# Editing a nanobody against a HicA family toxin

The starting design is a 116-residue nanobody (VHH) that cannot be placed with confidence on its target, an addiction module toxin of the HicA family. All structures and binding outcomes here are computed, not measured.

Target sequence: MTPKLPVISGRDCVKALEKIGYKVVRQRGSHLRLKDTNGKLLPVTVPDHKELRPGLVKKILNDANLTVEELIKLL

Starting nanobody: QLQLVESGGGLVQAGGSLRLSCTASGSVEAMGWFRQGPGKEREFVAVIFVDDGETYYVDSVKGRFTISRDNAKNTLYLQMNSLKSEDTAVYYCAAKATDSLKKTYWGKGTRVTVSS

Co-folded model of the target and the binder:
């Protein structure tokens, strides 16, 4: 059984991604663009919203090669 | 289900040039290139974002490789100049689709061999 996706903010998501080697490289309005300094994955874009939609959280997990369990450990 | 078809790989002497192409079958928000050298993990090379044309490169290829896109043809290019033996790899096209699957899609790869 896959654990439930957590309900998180954009800033929570950014902090989690930074812990695994992403770095914010640009902000465009309310959207933050992060680059994987490890060179393994494509950059991601995270909106600075109080609550990210579940579909966006899932996309970010897939882009960052994270399981739900791994994301929870980084929050 | 996004399809990515690469082409343009081949054998080239050090110092030479090659141009890789990748055509996407559907709508994308970003496209890029990764490569996997012999006995190595796949590594990021370059990416271009569709909305603003912004590009990012791995440091080892800056000044030698140029990523670009033809939006009308939905086709990604990688111009590789001043090639070195360490650039030998299978080059993979990657894309972030705008579809409901919310994931990164990968091509089958095109081989580039740089001989000294």
């Amino acid at each position: 059984m896959t654990p439930k996706l957590p309900v998180i903010s954009g800033r929570d998501c950014v902090k989690a991604l930074e812990k695994i080697g992403y770095k914010v490289v640009r902000q465009r309005g309310s959207h933050l663009r992060l680059k994987d300094t490890n060179g393994k994955l494509l950059p991601v874009t995270v909106p600075d919203h109080k609550e990210l939609r579940p579909g966006l959280v899932k996309k970010i997990l897939n882009d960052a090669n994270l399981t739900v369990e791994e994301l929870i450990k980084l929050l | 289900q996004l399809q990515l078809v690469e082409s343009g790989g081949g054998l080239v002497q050090a110092g030479g040039s090659l141009r890789l192409s990748c055509t996407a079958s559907g709508s994308v928000e970003a496209m890029g290139w990764f490569r996997q050298g012999p006995g190595k993990e796949r590594e990021f090379v370059a990416v271009i974002f569709v909305d603003d044309g912004e590009t990012y490169y791995v440091d080892s290829v800056k000044g030698r490789f140029t990523i670009s896109r033809d939006n009308a043809k939905n086709t990604l290019y990688l111009q590789m100049n001043s090639l070195k033996s360490e650039d030998t790899a299978v080059y993979y096209c990657a894309a972030k689709a705008t579809d409901s699957l919310k994931k990164t899609y990968w091509g089958k790869g095109t081989r580039v061999t740089v001989s000294s």

Residues are numbered sequentially along each chain, not by an antibody scheme. Each round edits the best nanobody so far, called the parent, and is judged against it.

## 1. Val47Ala + Phe49Glu

Without a reliable pose, neither Val47 nor Phe49 has an identifiable partner. The double edit ranks below the parent and is dropped. The pose remains uncertain, so contacts cannot explain the result, although both edits remove hydrophobic surface that an interface might use.

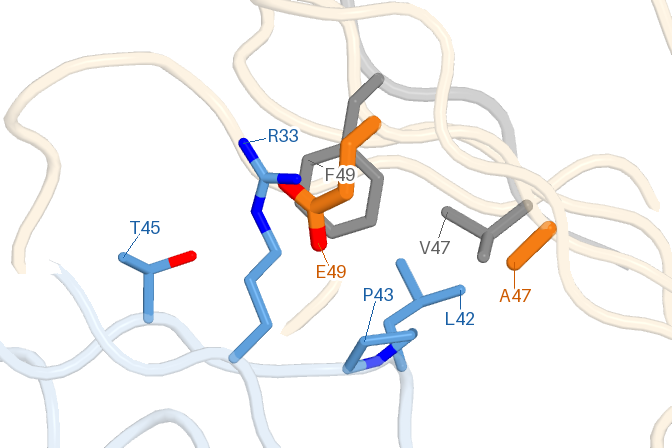
Val47Ala + Phe49Glu, with old side chains in gray, new ones in orange, and target Arg33, Leu42, Pro43 and Thr45 in blue. Each close-up shows one of several predicted models, with close polar atoms joined by dashes; the description keeps to bonds found in a majority of the models.

## 2. Lys96Arg + Lys102Ser

Both lysines lie in CDR3, the nanobody's third binding loop, and have no defined contacts. Predicted affinity rises, and this design becomes the parent.

A pose now emerges. Arg96 hydrogen-bonds to the backbone of target Leu42, Pro43 and Asp63, rests against Leu42 and Asp63, and forms a salt bridge with Asp63. Ser102 meets target Lys59 and hydrogen-bonds to Asp63. Arginine's branched, hydrogen-donating tip plausibly anchors the binder between a target loop and helix, but this round does not separate the two edits.

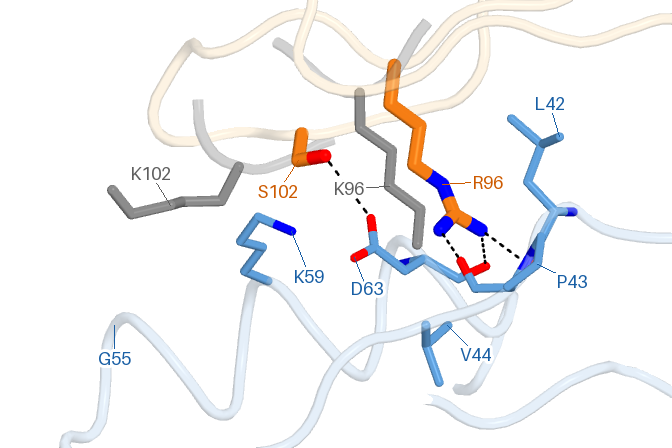
Lys96Arg + Lys102Ser with target Leu42, Pro43, Val44, Gly55, Lys59 and Asp63.

## 3. Ala97Thr

Ala97, next along CDR3, makes no consistent contact with the target. Threonine ranks higher and is kept. It only grazes target Lys59, but binder Ser102 gains a backbone hydrogen bond to target Asn62, suggesting an indirect effect on loop shape.

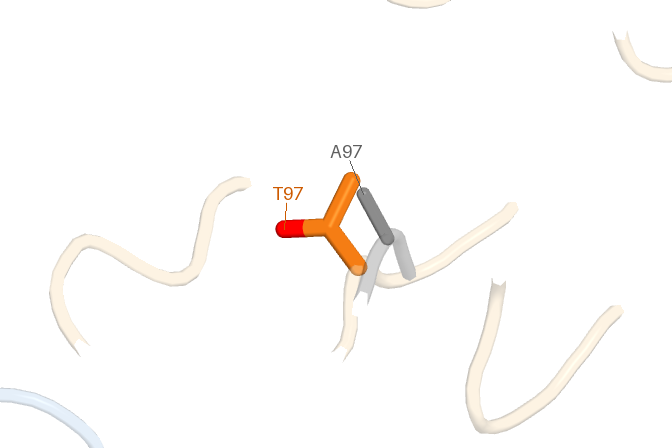
Ala97Thr, with no target residue near enough to draw.

## 4. Arg96Val

Arg96 links the backbone of target Leu42 and Pro43 to the acidic side chain of Asp63. With valine the design ranks far worse, so arginine stays. The binder can no longer be placed reliably. Valine lacks the reach, charge and side-chain hydrogen bonding of arginine, which supports an anchoring role for Arg96.

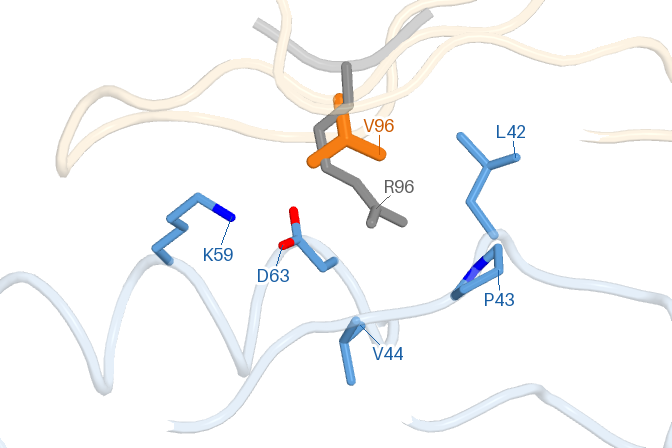
Arg96Val with target Leu42, Pro43, Val44, Lys59 and Asp63.

## 5. Ser100Ala + Leu101Ser

In CDR3, Ser100 brushes target Gly55 and Lys59, and Leu101 just reaches target Asn62. The variant ranks about level with the parent and is not adopted. Ala100 makes a backbone hydrogen bond to Asn62, while Ser101 remains marginal. Neither original side chain appears essential.

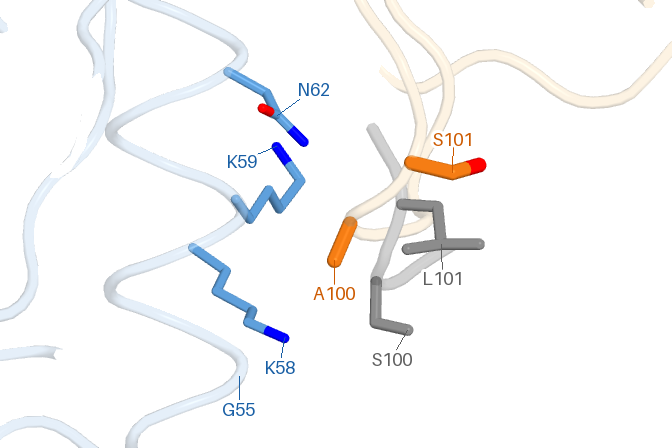
Ser100Ala + Leu101Ser with target Gly55, Lys58, Lys59 and Asn62.

## 6. Ser102His

Ser102 sits against the target helix, touching Lys59 and hydrogen-bonding to Asp63, with a backbone bond to Asn62. Histidine scores below the parent and is discarded. It keeps the Lys59 and Asn62 contacts but loses the bond to Asp63. Its ring may be too bulky for this close approach.

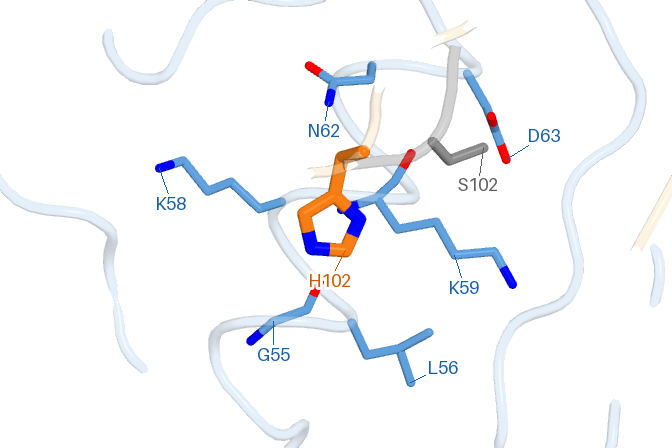
Ser102His with target Gly55, Leu56, Lys58, Lys59, Asn62 and Asp63.

## 7. Thr98Asn

Thr98 in CDR3 has no stable target partner. The asparagine variant is predicted to bind better and becomes the parent. Asn98 lies against target Lys59, while binder Ser100 now settles onto target Gly55 and makes a backbone hydrogen bond to Asn62. The loop seems to fit the helix more closely.

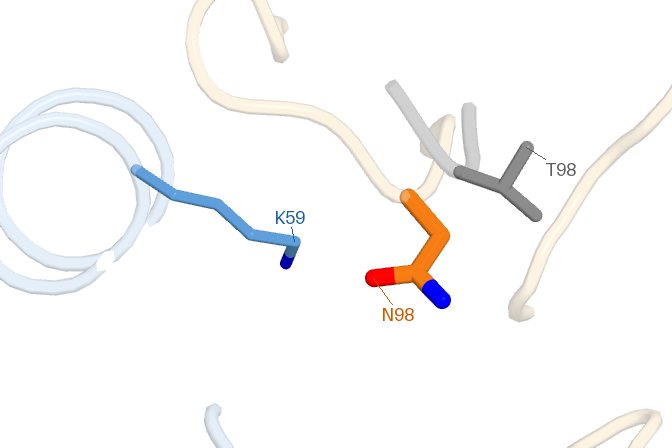
Thr98Asn beside target Lys59.

## 8. Ser102Thr

This edit adds a methyl group to Ser102, which contacts target Lys59, Asn62 and Asp63. Predicted affinity falls, and serine is retained. Thr102 keeps only the backbone bond to Asn62. Binder Ser100 also loses its packing against target Gly55, and binder Arg42 its backbone hydrogen bond to target Lys40. Even a small branch may disturb the seating.

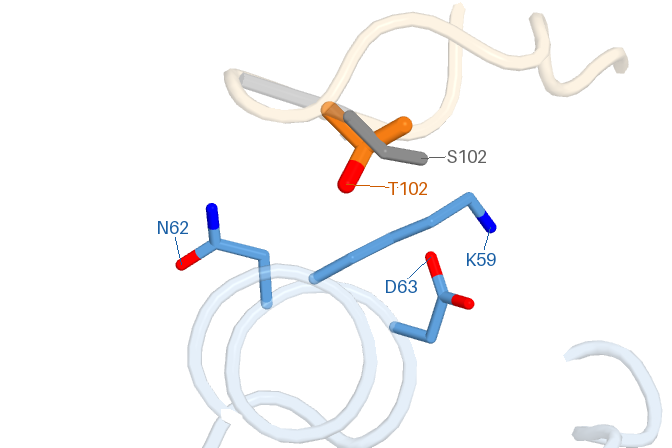
Ser102Thr with target Lys59, Asn62 and Asp63.

## 9. Ser100Val + Leu101Asp

Ser100 touches target Gly55 and has a backbone bond to Asn62, which Leu101 skims. The ranking hardly moves, and the parent stands. Val100 keeps those contacts and adds target Lys58, while Asp101 stays peripheral. Binder Ser102, however, loses its contacts with the helix, so gains and losses may cancel.

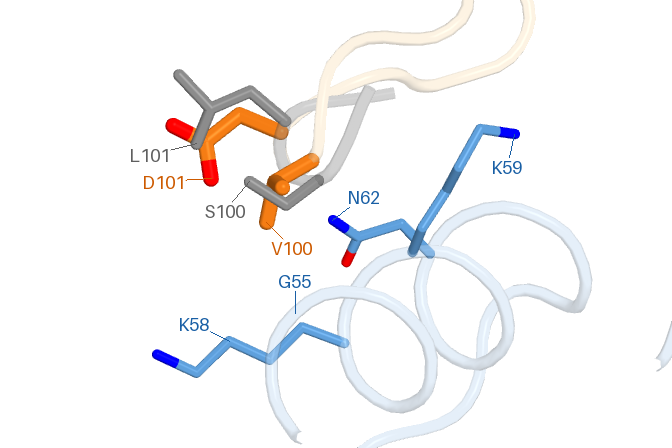
Ser100Val + Leu101Asp with target Gly55, Lys58, Lys59 and Asn62.

## 10. Ser102Arg

A long, positive side chain replaces the serine facing target Lys59, Asn62 and Asp63. The design ranks lower and is set aside.

Arg102 lies against Lys59 and forms a salt bridge with Asp63, and the backbone bond to Asn62 passes to binder Leu101. Binder Glu29 loses its salt bridge to target Lys59, along with an unfavorable approach to Asp63, and binder Ser100 no longer nestles against target Gly55. Accommodating arginine probably costs more than its new ion pair returns.

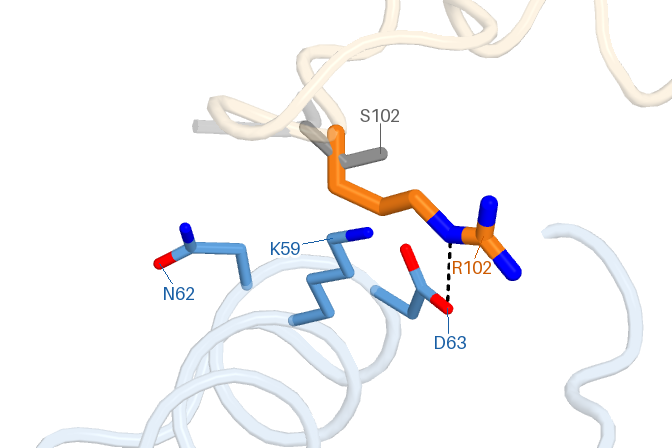
Ser102Arg with target Lys59, Asn62 and Asp63.

## 11. Asp99Ser

Asp99 in CDR3 makes only glancing contact with target Lys59. Predicted affinity is essentially unchanged, and the edit is not kept. Ser99 is equally marginal, so the negative charge appears dispensable. Binder Ser102 loses its hydrogen bond to target Asp63, suggesting that this bond alone does not explain the preference for serine at 102.

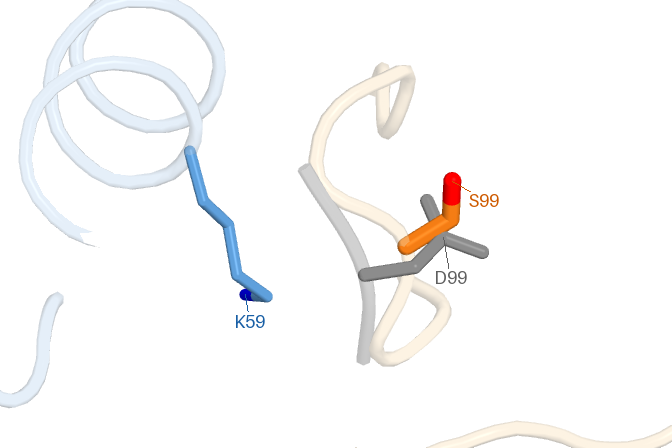
Asp99Ser beside target Lys59.

## 12. Ala30Val

Ala30, in the region of the first binding loop, has no lasting target contact. Valine scores above the parent and is carried forward. It lightly touches target Leu42, and binder Ala94 now presses against the same leucine, while binder Tyr56 loses its packing with target Arg33. A snugger hydrophobic setting for Leu42 is the likely benefit.

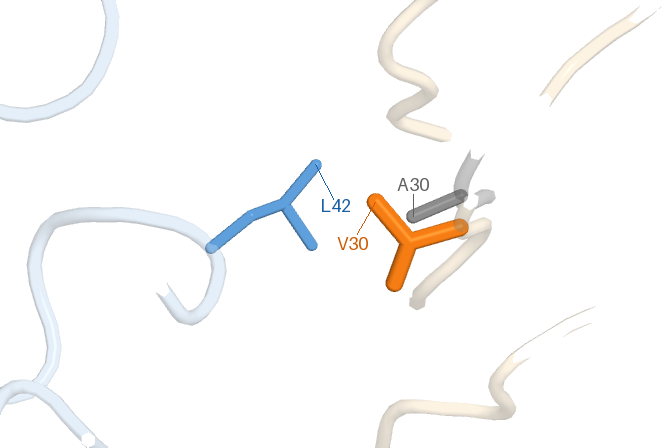
Ala30Val beside target Leu42.

## 13. Leu101Asp

In the current parent, Leu101 has no persistent partner. Aspartate ranks about the same, leaving the parent in place. Asp101 grazes target Asn62, and binder Phe44 loses its packing against target Lys35. Tolerance of such different chemistry suggests that position 101 lies at the edge of the interface.

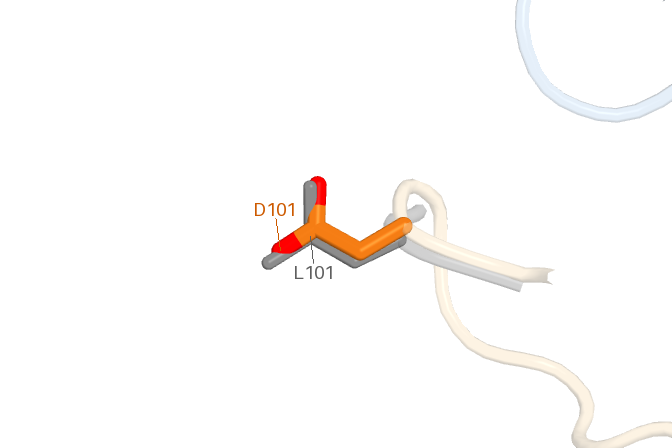
Leu101Asp, with no target residue close enough to show.

## 14. Val28Thr + Val50Thr

These valines, in the first and second binding loops, do not steadily engage the target. The pair scores level with the parent and is not taken up. Neither threonine gains a stable contact, so these similarly shaped, more polar replacements probably leave the interface alone.

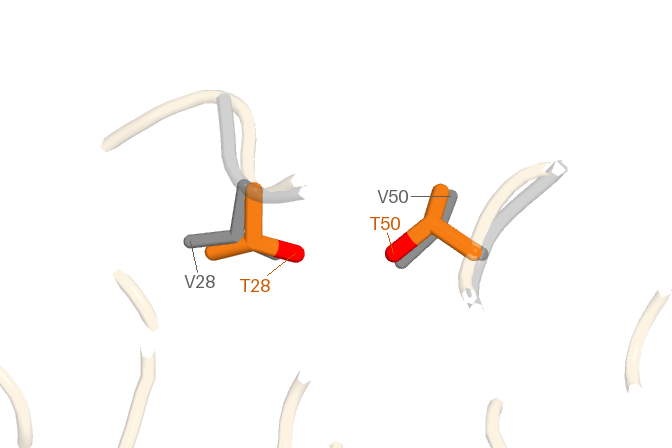
Val28Thr + Val50Thr, with no target residue within drawing range.

## 15. Ser100Val

Ser100, which has no consistent target contact in this parent, is now edited alone. There is little change in predicted affinity, and serine remains. Val100 rests on target Gly55, while binder Ser102 loses its hydrogen bond to target Asp63, possibly an even trade.

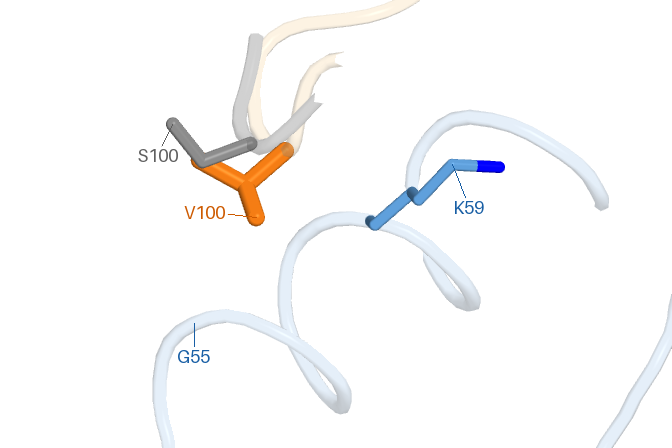
Ser100Val with target Gly55 and Lys59.

## 16. Asp52Ser

Asp52, in the second binding loop, lies against target Arg28 and forms salt bridges with Arg28 and Arg33, both on strands. The variant is predicted to bind worse and is rejected. Ser52 offers only a hydrogen bond to Arg33. A neutral hydroxyl apparently cannot replace a negative charge at this basic patch.

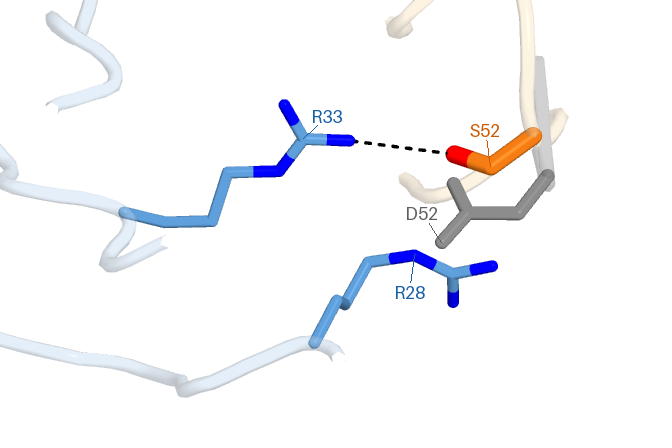
Asp52Ser with target Arg28 and Arg33.

## 17. Arg96Pro

Arg96 holds the backbone of target Leu42 and Pro43 and pairs with Asp63. Proline ranks worse, so arginine is retained.

The pose shifts, leaving Pro96 in faint contact with target Lys59. Binder Phe44 gains packing against target Leu41, Leu42 and Pro43, but binder Glu29 loses its salt bridge to target Lys59 and binder Phe34 its packing with target Lys40. Like valine, proline cannot supply arginine's polar contacts, and its rigid backbone may also reshape CDR3.

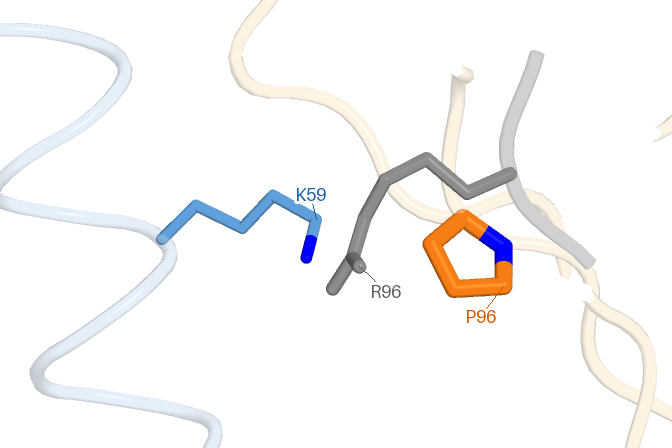
Arg96Pro with target Lys59, showing the old binder laid onto the new pose.

## 18. Glu54Ser

Glu54 lies along target Arg26 and forms salt bridges with Arg26 and Arg33. The edit lowers predicted affinity and is dropped. Ser54 hydrogen-bonds to Arg33, but the ion pairs are gone. As at position 52, the arginine-rich strands seem to favor an acidic partner.

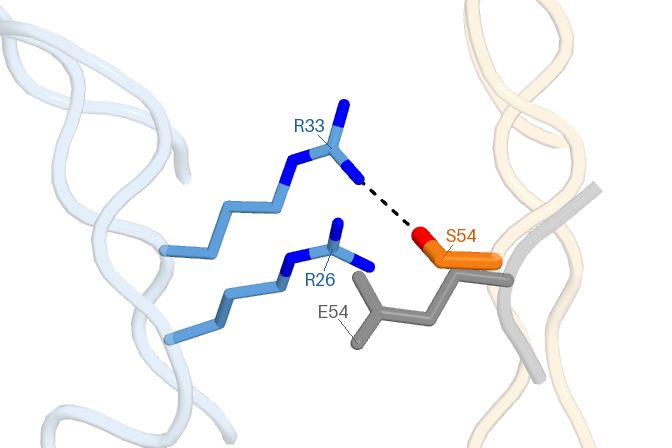
Glu54Ser with target Arg26 and Arg33.

## 19. Asp99Trp

A large aromatic residue replaces Asp99, which only skims target Lys59. The design scores below the parent and is not kept. Trp99 gains no further contact, and binder Ser102 loses its hydrogen bond to target Asp63. Asp99Ser lost that bond without penalty, so the contacts do not explain the drop. Bulk may strain the loop.

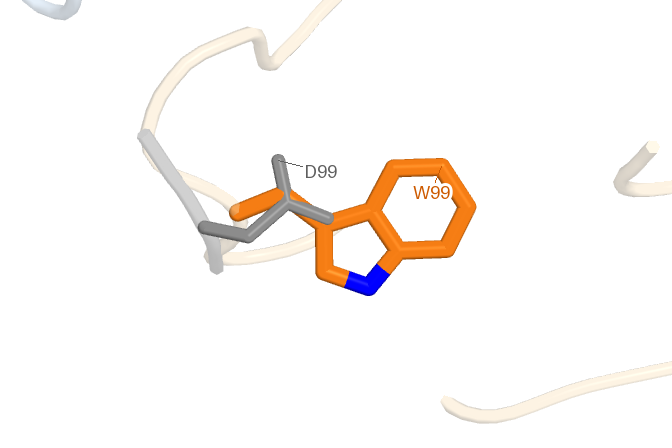
Asp99Trp, with no target residue near enough to draw.

## The best design and what the predictions favor

The best design comes from round 12 and carries Ala30Val + Lys96Arg + Ala97Thr + Thr98Asn + Lys102Ser. It ranks far above the start, and its interface is predicted with moderate confidence.

Final nanobody: QLQLVESGGGLVQAGGSLRLSCTASGSVEVMGWFRQGPGKEREFVAVIFVDDGETYYVDSVKGRFTISRDNAKNTLYLQMNSLKSEDTAVYYCAARTNDSLSKTYWGKGTRVTVSS

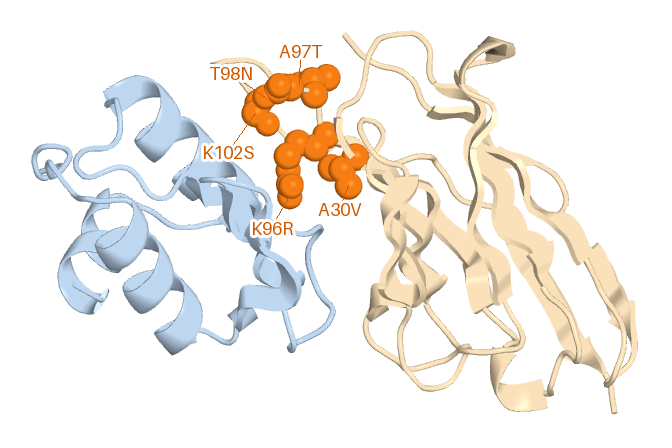
The final complex, with the target in pale blue, the binder in pale orange and side chains that differ from the start as orange spheres.

The predictions favor arginine at binder position 96, where it can hydrogen-bond to the backbone of target Leu42 and Pro43 while pairing with Asp63. Against the target helix they favor a small, unbranched serine at 102, with Thr97 and Asn98 probably helping to shape CDR3. Opposite target Arg26, Arg28 and Arg33 they favor acidic side chains at 52 and 54. Binder Asp51, Glu29 and Glu41 add modelled salt bridges to target Arg33, Lys59 and Lys40 respectively, although no edit tests them.

Hydrophobic residues appear to suit the target loop. Binder Phe34 and Ala94 meet target Leu42, with Val30 at its margin, and binder Phe44 lies against target Lys35 and Gly39. Binder Val47 and Phe49 cover target Pro43, which may explain in hindsight why replacing them together ranks worse.

The predictions disfavor valine or proline at 96, larger side chains at 102, loss of the charge at 52 or 54, and tryptophan at 99. Positions 28, 50, 100 and 101 tolerate the replacements tried but gain nothing from them.